Engineer: The target is a bacterial thioredoxin-dependent peroxiredoxin.

Target sequence: MTSLSVGDKAPHFVLPSNDEQEISLLALGGSKIVLYFYPKDDTSGCTAEAINFSSLKADFDEESTILIGISPDSIASHKKFHQKHNLSITLLADESKEVLKSYDVWKEKSMFGKKYMGVVRTTFLIDEKGIIAQIWKPVTLKNHAQSVLKMVKSLKQ

Starting nanobody, numbered sequentially along the chain: QVQLQESGGGTVQPGGSLKLSCSAAPEDWLDIDANGWFRQAPGQEREFVAGIIWSLDKTYYADSVKGRFTISRDNAMNAVYLQMNSVKAEDTAVYYCAAGLDNQVATSGREYLYWGQGTQVTVSS

Co-folded model of the target and the binder:
Amino acid sequence: MTSLSVGDKAPHFVLPSNDEQEISLLALGGSKIVLYFYPKDDTSGCTAEAINFSSLKADFDEESTILIGISPDSIASHKKFHQKHNLSITLLADESKEVLKSYDVWKEKSMFGKKYMGVVRTTFLIDEKGIIAQIWKPVTLKNHAQSVLKMVKSLKQ
Amino acid sequence: QVQLQESGGGTVQPGGSLKLSCSAAPEDWLDIDANGWFRQAPGQEREFVAGIIWSLDKTYYADSVKGRFTISRDNAMNAVYLQMNSVKAEDTAVYYCAAGLDNQVATSGREYLYWGQGTQVTVSS
């Protein structure tokens, strides 16, 4: 269960990007924002997600929508991942996990009797006023980027 | 619903080797963060053999198979393998492939795993 709901103000953050620039959520006001949280750079699922969003970047640009991915990986990891797959989206490093926690996506997982902390794959659509318009939690990757684009297009005046 | 297919089971002599494989459809593979192998001998409970948690880049082995079995993955083939070396009679069992999705959270000690139908491994002279 997420502590955030549609209609909530998106928690503010300032995080470094794969291009080593500080990205402020508040400074992106006036655009729609697709903010997706993923577990780890360069795993098969996270790679497919990033490539799928990148392939639709022009379509999101036509909808005045910025694509942003966030994970606990370092700037260096994001840079390698971005270059390796020729990605076109911005990746933000949340090594402290404070933003992951504020979006309620940093959760305890258990596999094979081992407990560990990880990211629940989650996507937020944030409107031009910084208000959460849609939440996908948890994300199943089949057709996810297309589904997000459809929702963005459905947000009309 | 994740569907898993095991293969590679059969009869092997003590001290021999056998390689098991487990695959999923490409779309299911992308959501899998954990792959593992379990086994069940007649009259026994199903027991953990080996596992990978991909997001941690970590492998785990039951004490009874450490140094003899190796779990590995092949993302191009959407498959995980169990290389069984120096097999012993006590390795005789039905081996089950298991998968856990990356969207699961811990709930009171419960784990939600998808299972294959099993493949028989028989170690005999």
């Amino acid at each position: 269960m997420t502590s955030l709901s549609v209609g909530d103000k998106a928690p503010h953050f300032v995080l470094p990007s794969n291009d080593e620039q500080e990205i402020s959520l508040l400074a992106l006001g006036g655009s729609k924002i697709v903010l997706y949280f993923y577990p780890k750079d360069d795993t098969s699922g996270c790679t497919a997600e990033a490539i799928n969003f990148s392939s639709l970047k022009a379509d999101f640009d036509e909808e005045s929508t910025i694509l942003i991915g966030i994970s606990p990986d370092s700037i260096a990891s994001h840079k390698k991942f971005h270059q390796k797959h020729n990605l076109s989206i911005t990746l933000l490093a949340d090594e402290s996990k404070e933003v992951l926690k504020s979006y309620d996506v940093w959760k305890e997982k258990s596999m094979f009797g081992k407990k560990y902390m990880g990211v629940v794959r989650t996507t937020f659509l944030i409107d031009e006023k910084g208000i959460i318009a849609q939440i996908w939690k948890p994300v199943t990757l089949k057709n996810h980027a297309q589904s997000v684009l459809k929702m963005v297009k459905s947000l009309k005046q | 619903q994740v569907q898993l297919q095991e293969s590679g089971g059969g009869t092997v002599q003590p001290g021999g080797s056998l390689k098991l494989s487990c695959s999923a459809a490409p779309e299911d593979w992308l959501d899998i963060d954990a792959n593992g192998w379990f086994r069940q001998a007649p009259g026994q409970e199903r027991e953990f053999v080996a596992g990978i948690i991909w997001s941690l880049d970590k492998t785990y082995y039951a004490d009874s198979v450490k140094g003899r079995f190796t779990i590995s993955r092949d993302n191009a083939m959407n498959a995980v393998y169990l290389q069984m070396n120096s097999v012993k009679a006590e390795d005789t069992a039905v081996y089950y492939c298991a998968a856990g999705l990356d969207n699961q959270v811990a709930t009171s000690g419960r784990e939600y795993l998808y299972w294959g139908q099993g493949t028989q491994v028989t170690v005999s002279s």

Analyst: Every structure and outcome here is a computed prediction, untested by experiment.

Engineer: The first trial puts valine in place of Leu30 in the binder's CDR1 and serine in place of Val105 in CDR3. The leucine rests on target Ser44, Gly45 and Ala48, and Val105 on target Lys107. Could this boost binding?

Analyst: Yes, it likely does. Val30 meets target Leu141, and Ser105 hydrogen-bonds to the target's Ser110 backbone. Binder Asp102 and Asn103 gain polar contacts, although Ala106 loses its hold. CDR3 may settle better, but neither swap can be credited alone. This becomes the parent.

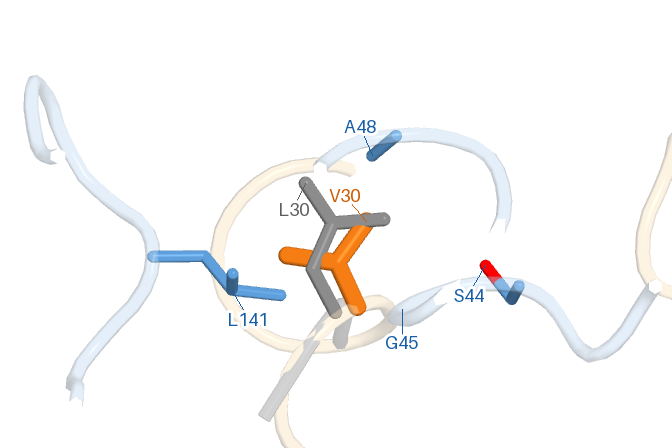
Valine in place of Leu30 near target Ser44, Gly45, Ala48 and Leu141, with the old side chain gray, the new one orange and the target blue. In every panel, a dashed line is a polar contact in that particular model; the description keeps to bonds found in a majority of the models.

Engineer: Next come lysine in place of Ser105 and aspartate in place of Glu111, which hydrogen-bonds along the target's Ser110 to Gly113 loop. Would this improve on the parent?

Analyst: No, a large predicted setback. Asp111 still bonds to the loop, but Lys105 finds no stable partner, and binder Asp102 loses its salt bridge to target Lys109. A positive charge may suit this lysine-rich stretch poorly.

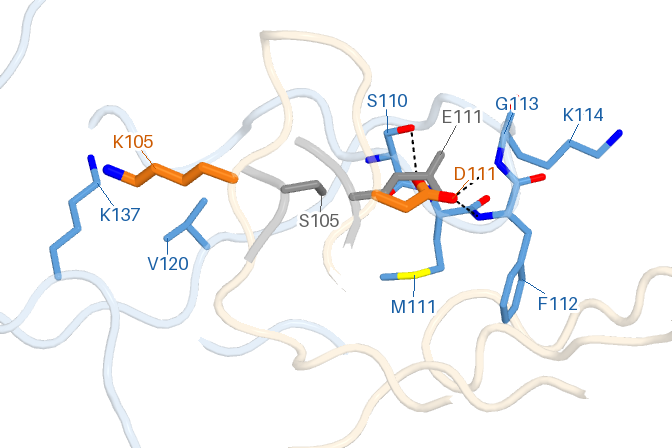
Aspartate in place of Glu111 and lysine in place of Ser105, around target Ser110 to Lys114.

Engineer: What comes of phenylalanine in place of Asn35, a CDR1 residue that only grazes target Phe112?

Analyst: Decline, as predicted. The ring gets no better hold on Phe112, and the salt bridge from binder Asp102 to target Lys109 disappears. The bulk may displace neighboring CDR3.

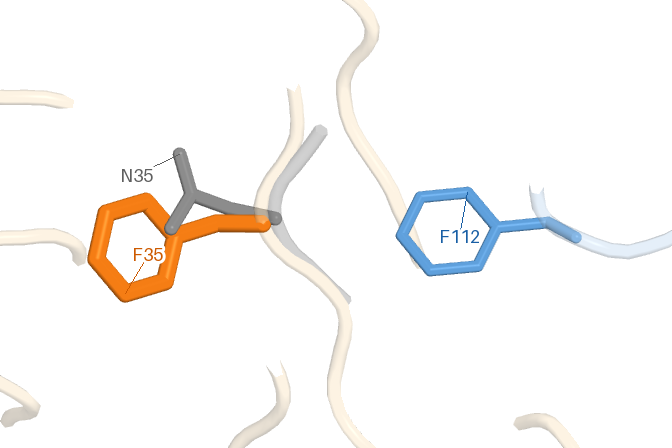
Phenylalanine in place of Asn35, beside target Phe112.

Engineer: Binder Gly100, in CDR3, hardly reaches target Met111. With methionine in place of Gly100, is binding expected to hold, rise or fall?

Analyst: It likely falls sharply. Met100 does lie against Met111, but binder Ile53 leaves target Phe112, and Asn103 leaves target Val120 and Arg121. The loop may need glycine's small size or flexibility.

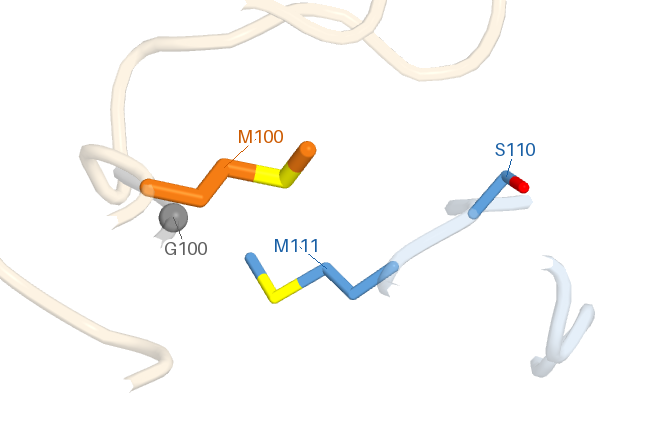
Methionine in place of Gly100, near target Ser110 and Met111.

Engineer: Now threonine in place of Asn103 and glycine in place of Ser105. The asparagine touches target Lys109, Val120, Arg121 and Pro138, while the serine bonds to Ser110. Help or liability?

Analyst: A predicted liability. Thr103 keeps only Pro138, and Gly105 has no lasting contact. Losing hydrogen bonds at both positions probably loosens CDR3.

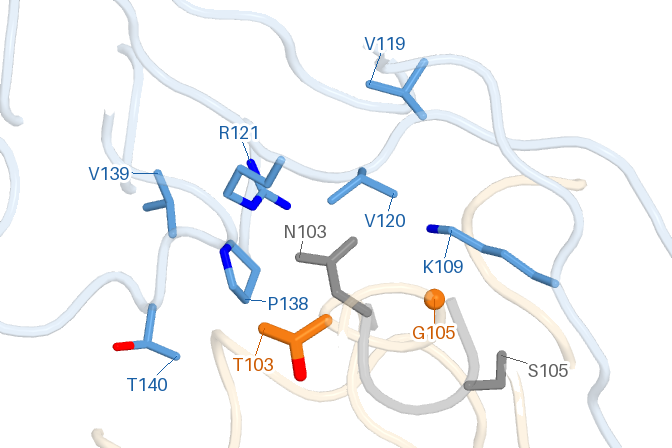
Threonine in place of Asn103 and glycine in place of Ser105, with target Lys109, Val120, Arg121 and Pro138.

Engineer: Could histidine in place of Asn35 with tyrosine in place of Gly100, both at the fringe of target Met111 and Phe112, strengthen binding?

Analyst: No, it likely weakens it greatly. His35 stays marginal. Tyr100 reaches Met111, but binder Asp102 and Asn103 lose hydrogen bonds to the target. Crowding is plausible, as each position has also suffered from a larger residue alone.

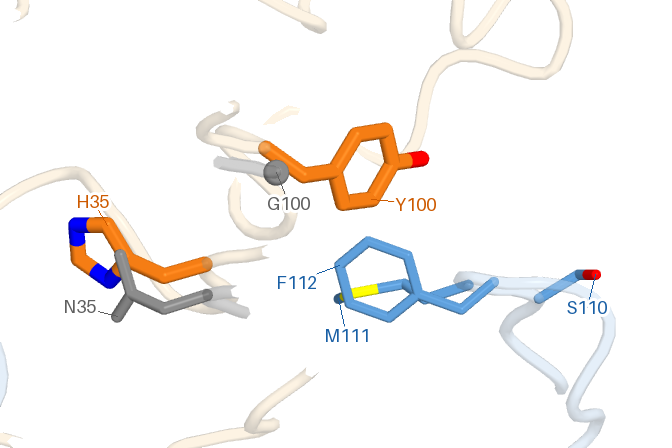
Tyrosine in place of Gly100 and histidine in place of Asn35, by target Ser110, Met111 and Phe112.

Engineer: Binder Asp57, in CDR2, just brushes target Lys40. Would glutamine in place of Asp57 beat the parent?

Analyst: No, the prediction is a major setback. Gln57 is equally peripheral, and contacts shift elsewhere, with binder Asp102 and Asn103 losing partners. Aspartate may offer longer-range attraction to Lys40 or support the loop's shape, but the local contacts don't explain so large a drop.

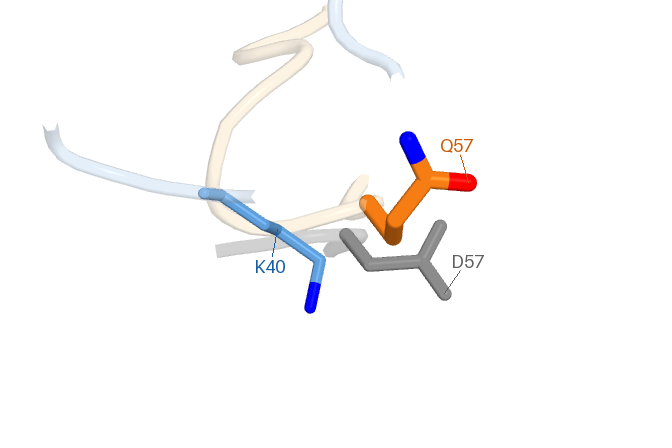
Glutamine in place of Asp57, near target Lys40.

Engineer: Take arginine in place of Gly51, a CDR2 residue at the edge of target Phe112, and aspartate in place of Ser105, the partner of target Ser110. Your verdict?

Analyst: A steep predicted decline. No reliable bound arrangement emerges, so contacts can't be read. Arginine may crowd the space around Phe112, though the aspartate could share the blame.

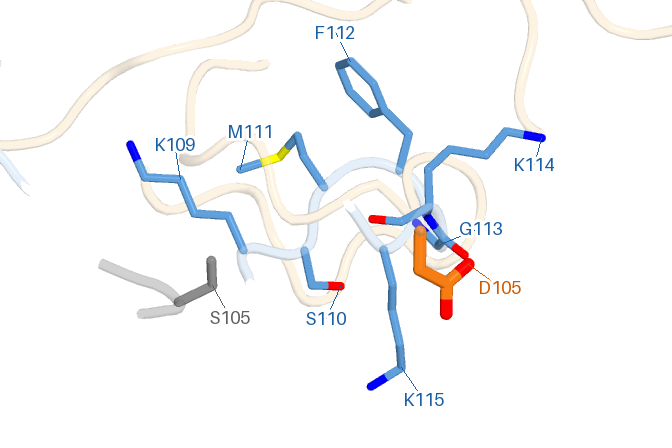
Aspartate in place of Ser105, with the variant overlaid on the parent's pose beside target Lys109 to Lys115.

Engineer: What about glutamate in place of Trp54 and tyrosine in place of Thr107? The CDR2 tryptophan skims target Lys40 and Thr43, and the CDR3 threonine sits on target Pro138. Keep, gain or lose?

Analyst: Likely a gain. Glu54 lies against Thr43 and hydrogen-bonds to the target's Ser44 backbone, while Tyr107 makes only glancing contact with Pro138. A carboxylate suits the exposed backbone NH groups at the start of a helix, which may explain the gain, though the swaps aren't separated. Both enter the parent.

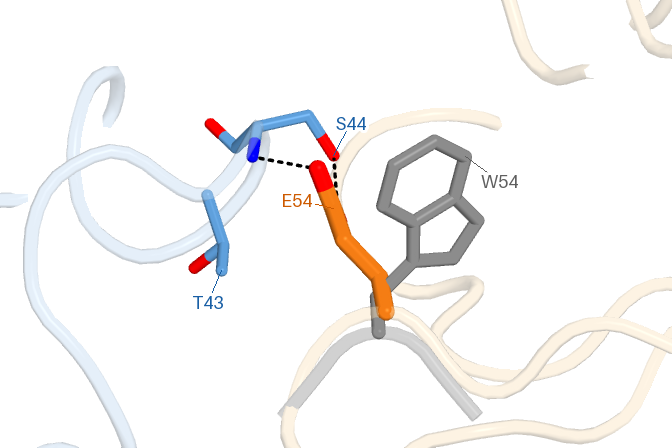
Glutamate in place of Trp54, beside target Thr43 and Ser44.

Engineer: Binder Asp31, in CDR1, rests on target Thr140 and bonds to the Leu141 backbone. Is glutamate in place of Asp31 a help or a liability?

Analyst: It improves predicted binding. Glu31 keeps those contacts, leans on Leu141 and also bonds to the target's Lys142 backbone. The extra methylene apparently lets the same charge reach further. It joins the parent.

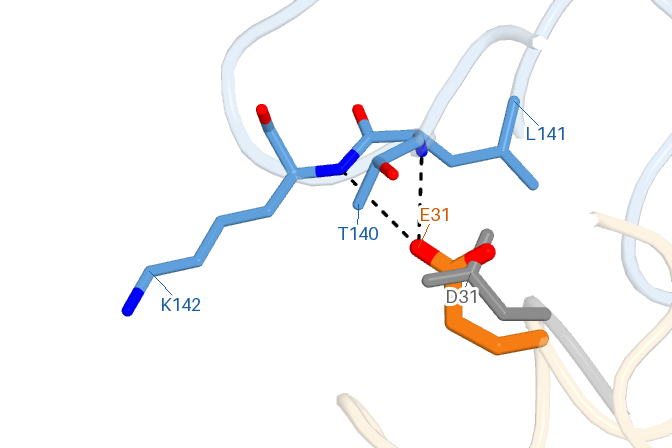
Glutamate in place of Asp31, with target Thr140, Leu141 and Lys142.

Engineer: Could valine in place of Ile52 and valine in place of Ser55 boost binding? These CDR2 residues have little contact, the first with target Phe112, the second with Pro39, Lys40 and Thr43.

Analyst: No, binding likely stays level. Val55 settles against Pro39 and Lys40, while Val52 remains marginal. The added contact may be worth little, or the swaps may cancel. The parent stays.

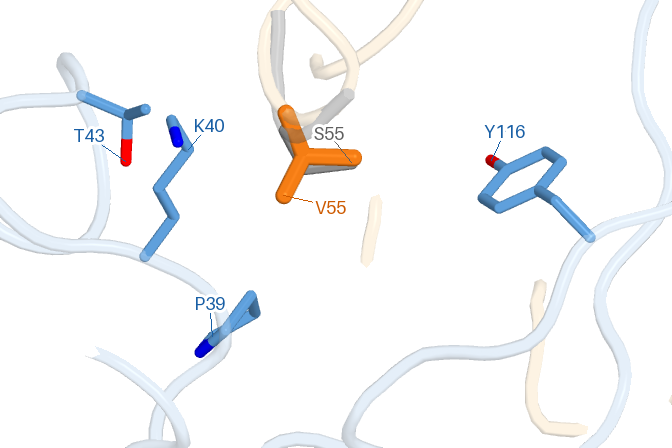
Valine in place of Ser55, near target Pro39, Lys40, Thr43 and Tyr116.

Engineer: Binder Leu56 lies against target Tyr116. Would isoleucine in place of Leu56 be an upgrade?

Analyst: No, it's predicted to be a lateral change, and it isn't kept. Isoleucine meets the same ring, so either hydrophobic shape seems to serve.

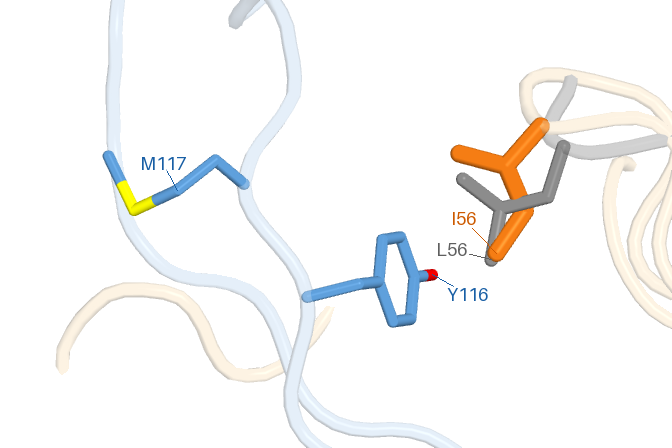
Isoleucine in place of Leu56, by target Tyr116 and Met117.

Engineer: Give me a word for valine in place of Asp33 plus phenylalanine in place of Gly100. The old residues scarcely meet target Tyr116 and Met111, respectively.

Analyst: Decline, by the prediction. Both newcomers press on target Met111, but binder Glu111 loses its packing there, and Glu31 and Asn103 also shed contacts. New bulk seems to displace existing partners.

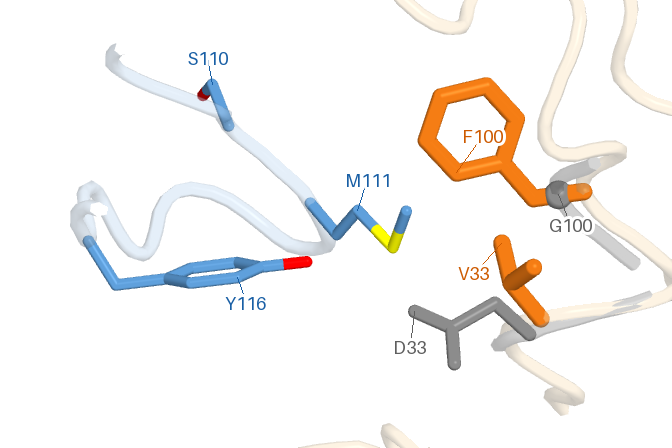
Phenylalanine in place of Gly100 and valine in place of Asp33, with target Ser110, Met111 and Tyr116.

Engineer: Next are leucine in place of Trp29, which grazes target Ser44, and tryptophan in place of Leu113, now only lightly touching target Met111 and Phe112. Does binding hold, rise or fall?

Analyst: It likely falls. Trp113 covers Met111 and Phe112, while Leu29 stays peripheral. The contacts don't account for the loss, though Trp29 might support CDR1's shape.

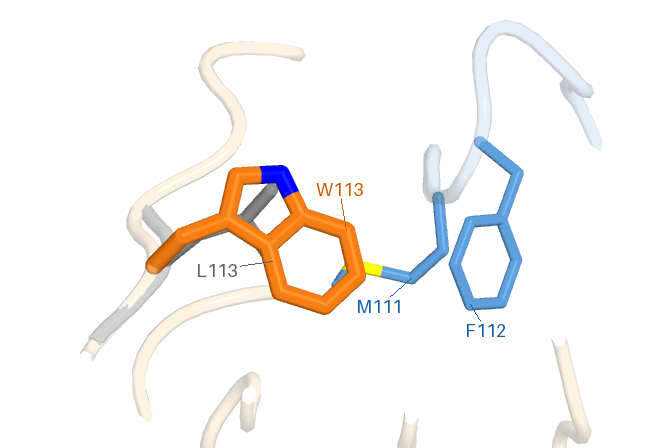
Tryptophan in place of Leu113, beside target Met111 and Phe112.

Engineer: Consider aspartate in place of Gly51, beside target Phe112, and threonine in place of Glu54, which bonds to target Ser44's backbone and side chain. Benefit or liability?

Analyst: A liability, as modelled. Asp51 forms a salt bridge with target Lys114 and touches Phe112, but framework Phe48 loses that ring. Thr54 keeps Thr43 without the Ser44 bonds. These losses probably outweigh the new ion pair.

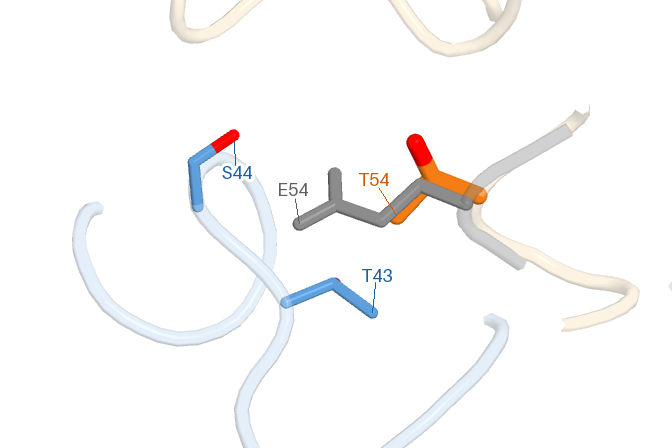
Threonine in place of Glu54, near target Thr43 and Ser44.

Engineer: Could threonine in place of Gly36, which is barely in reach of target Phe112, and methionine in place of Leu56, on target Tyr116, tighten binding?

Analyst: No, they likely reduce it. Met56 keeps Tyr116, and binder Asn103 regains target Val120 and Arg121. Thr36 meets Phe112, but framework Phe38 loses it. Threonine may intrude on a well-fitted pocket, although its effect isn't isolated.

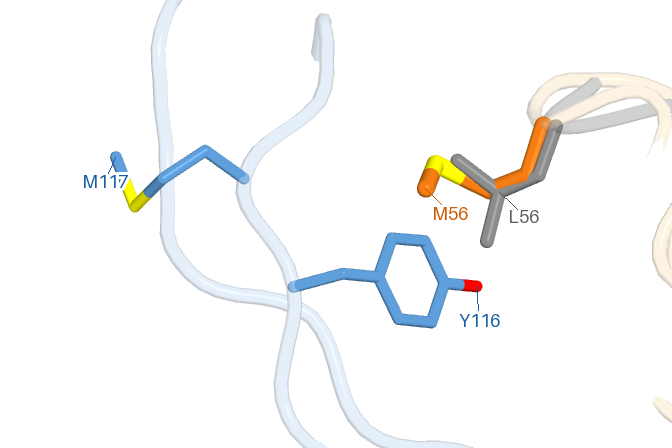
Methionine in place of Leu56, by target Tyr116 and Met117.

Engineer: Would the parent improve with arginine in place of Asn35, near target Phe112, and tyrosine in place of Glu54, on target Thr43 and Ser44?

Analyst: No, a severe setback is predicted. Arg35 adds no real contact, and Tyr54 gives up both partners, merely brushing target Lys40. CDR1 shifts, with binder Val30 leaving target Ala48 and Leu141. Both bulk and lost hydrogen bonds could contribute.

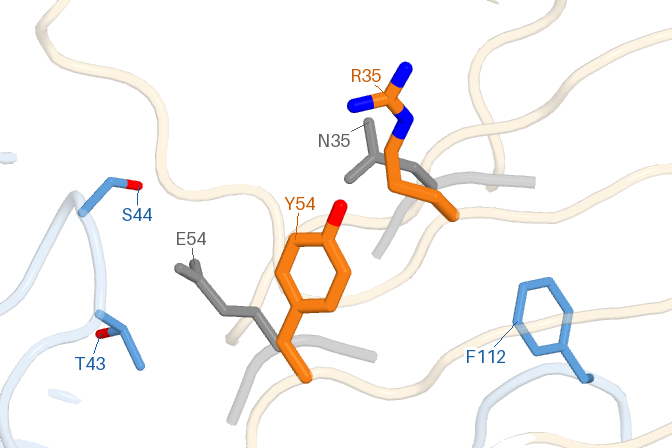
Tyrosine in place of Glu54 and arginine in place of Asn35, with target Thr43, Ser44 and Phe112.

Engineer: And, alanine in place of Glu54 with aspartate in place of Ser105, the partners of target Ser44 and Ser110?

Analyst: Decline, the prediction says. Ala54 cannot make the glutamate's hydrogen bonds, and Asp105 forms no consistent contact. Either lost attachment could explain it.

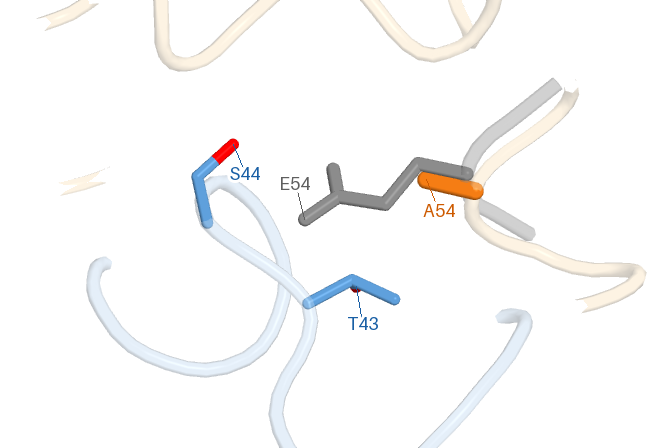
Alanine in place of Glu54, near target Thr43 and Ser44.

Engineer: Which design is best overall?

Analyst: The parent carrying Val30, Glu31, Glu54, Ser105 and Tyr107. It is predicted to bind far better than the start, with a confidently modelled interface in which Tyr107 rests on target Lys137 and Pro138.

Final sequence: QVQLQESGGGTVQPGGSLKLSCSAAPEDWVEIDANGWFRQAPGQEREFVAGIIESLDKTYYADSVKGRFTISRDNAMNAVYLQMNSVKAEDTAVYYCAAGLDNQSAYSGREYLYWGQGTQVTVSS

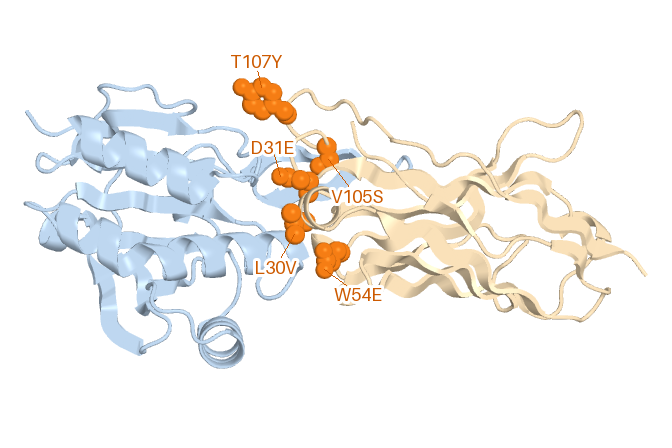
The whole final complex, with the target pale blue, the binder pale orange and the changed side chains as orange spheres.

Engineer: What does this target want from a binder?

Analyst: The predictions favor a hydrophobic cradle for target Met111 and Phe112, formed by binder Ala34, Phe38, Phe48 and Ile53. Leucine or isoleucine at 56 covers target Tyr116, and Val30 meets target Ala48 and Leu141.

Around that, they favor well-placed acidic and polar groups. Binder Glu31 bonds to the backbone of target Leu141 and Lys142, Glu54 to Ser44, and Glu111 to the backbone from Met111 to Gly113. Binder Asp102 pairs with target Lys109 and Arg121, Asn103 bonds to Thr140, and Ser105 to Ser110. Only the gain from Glu31 is shown by a lone swap.

They disfavor enlarging binder Asn35 or Gly100 and trading Asp57 for glutamine. Variants that fill Gly36 or Gly51, or replace Glu54 or Ser105, also fare worse, though always alongside another swap. Above all, the predictions warn against adding bulk around target Met111 and Phe112, where a new contact often comes at the cost of established ones.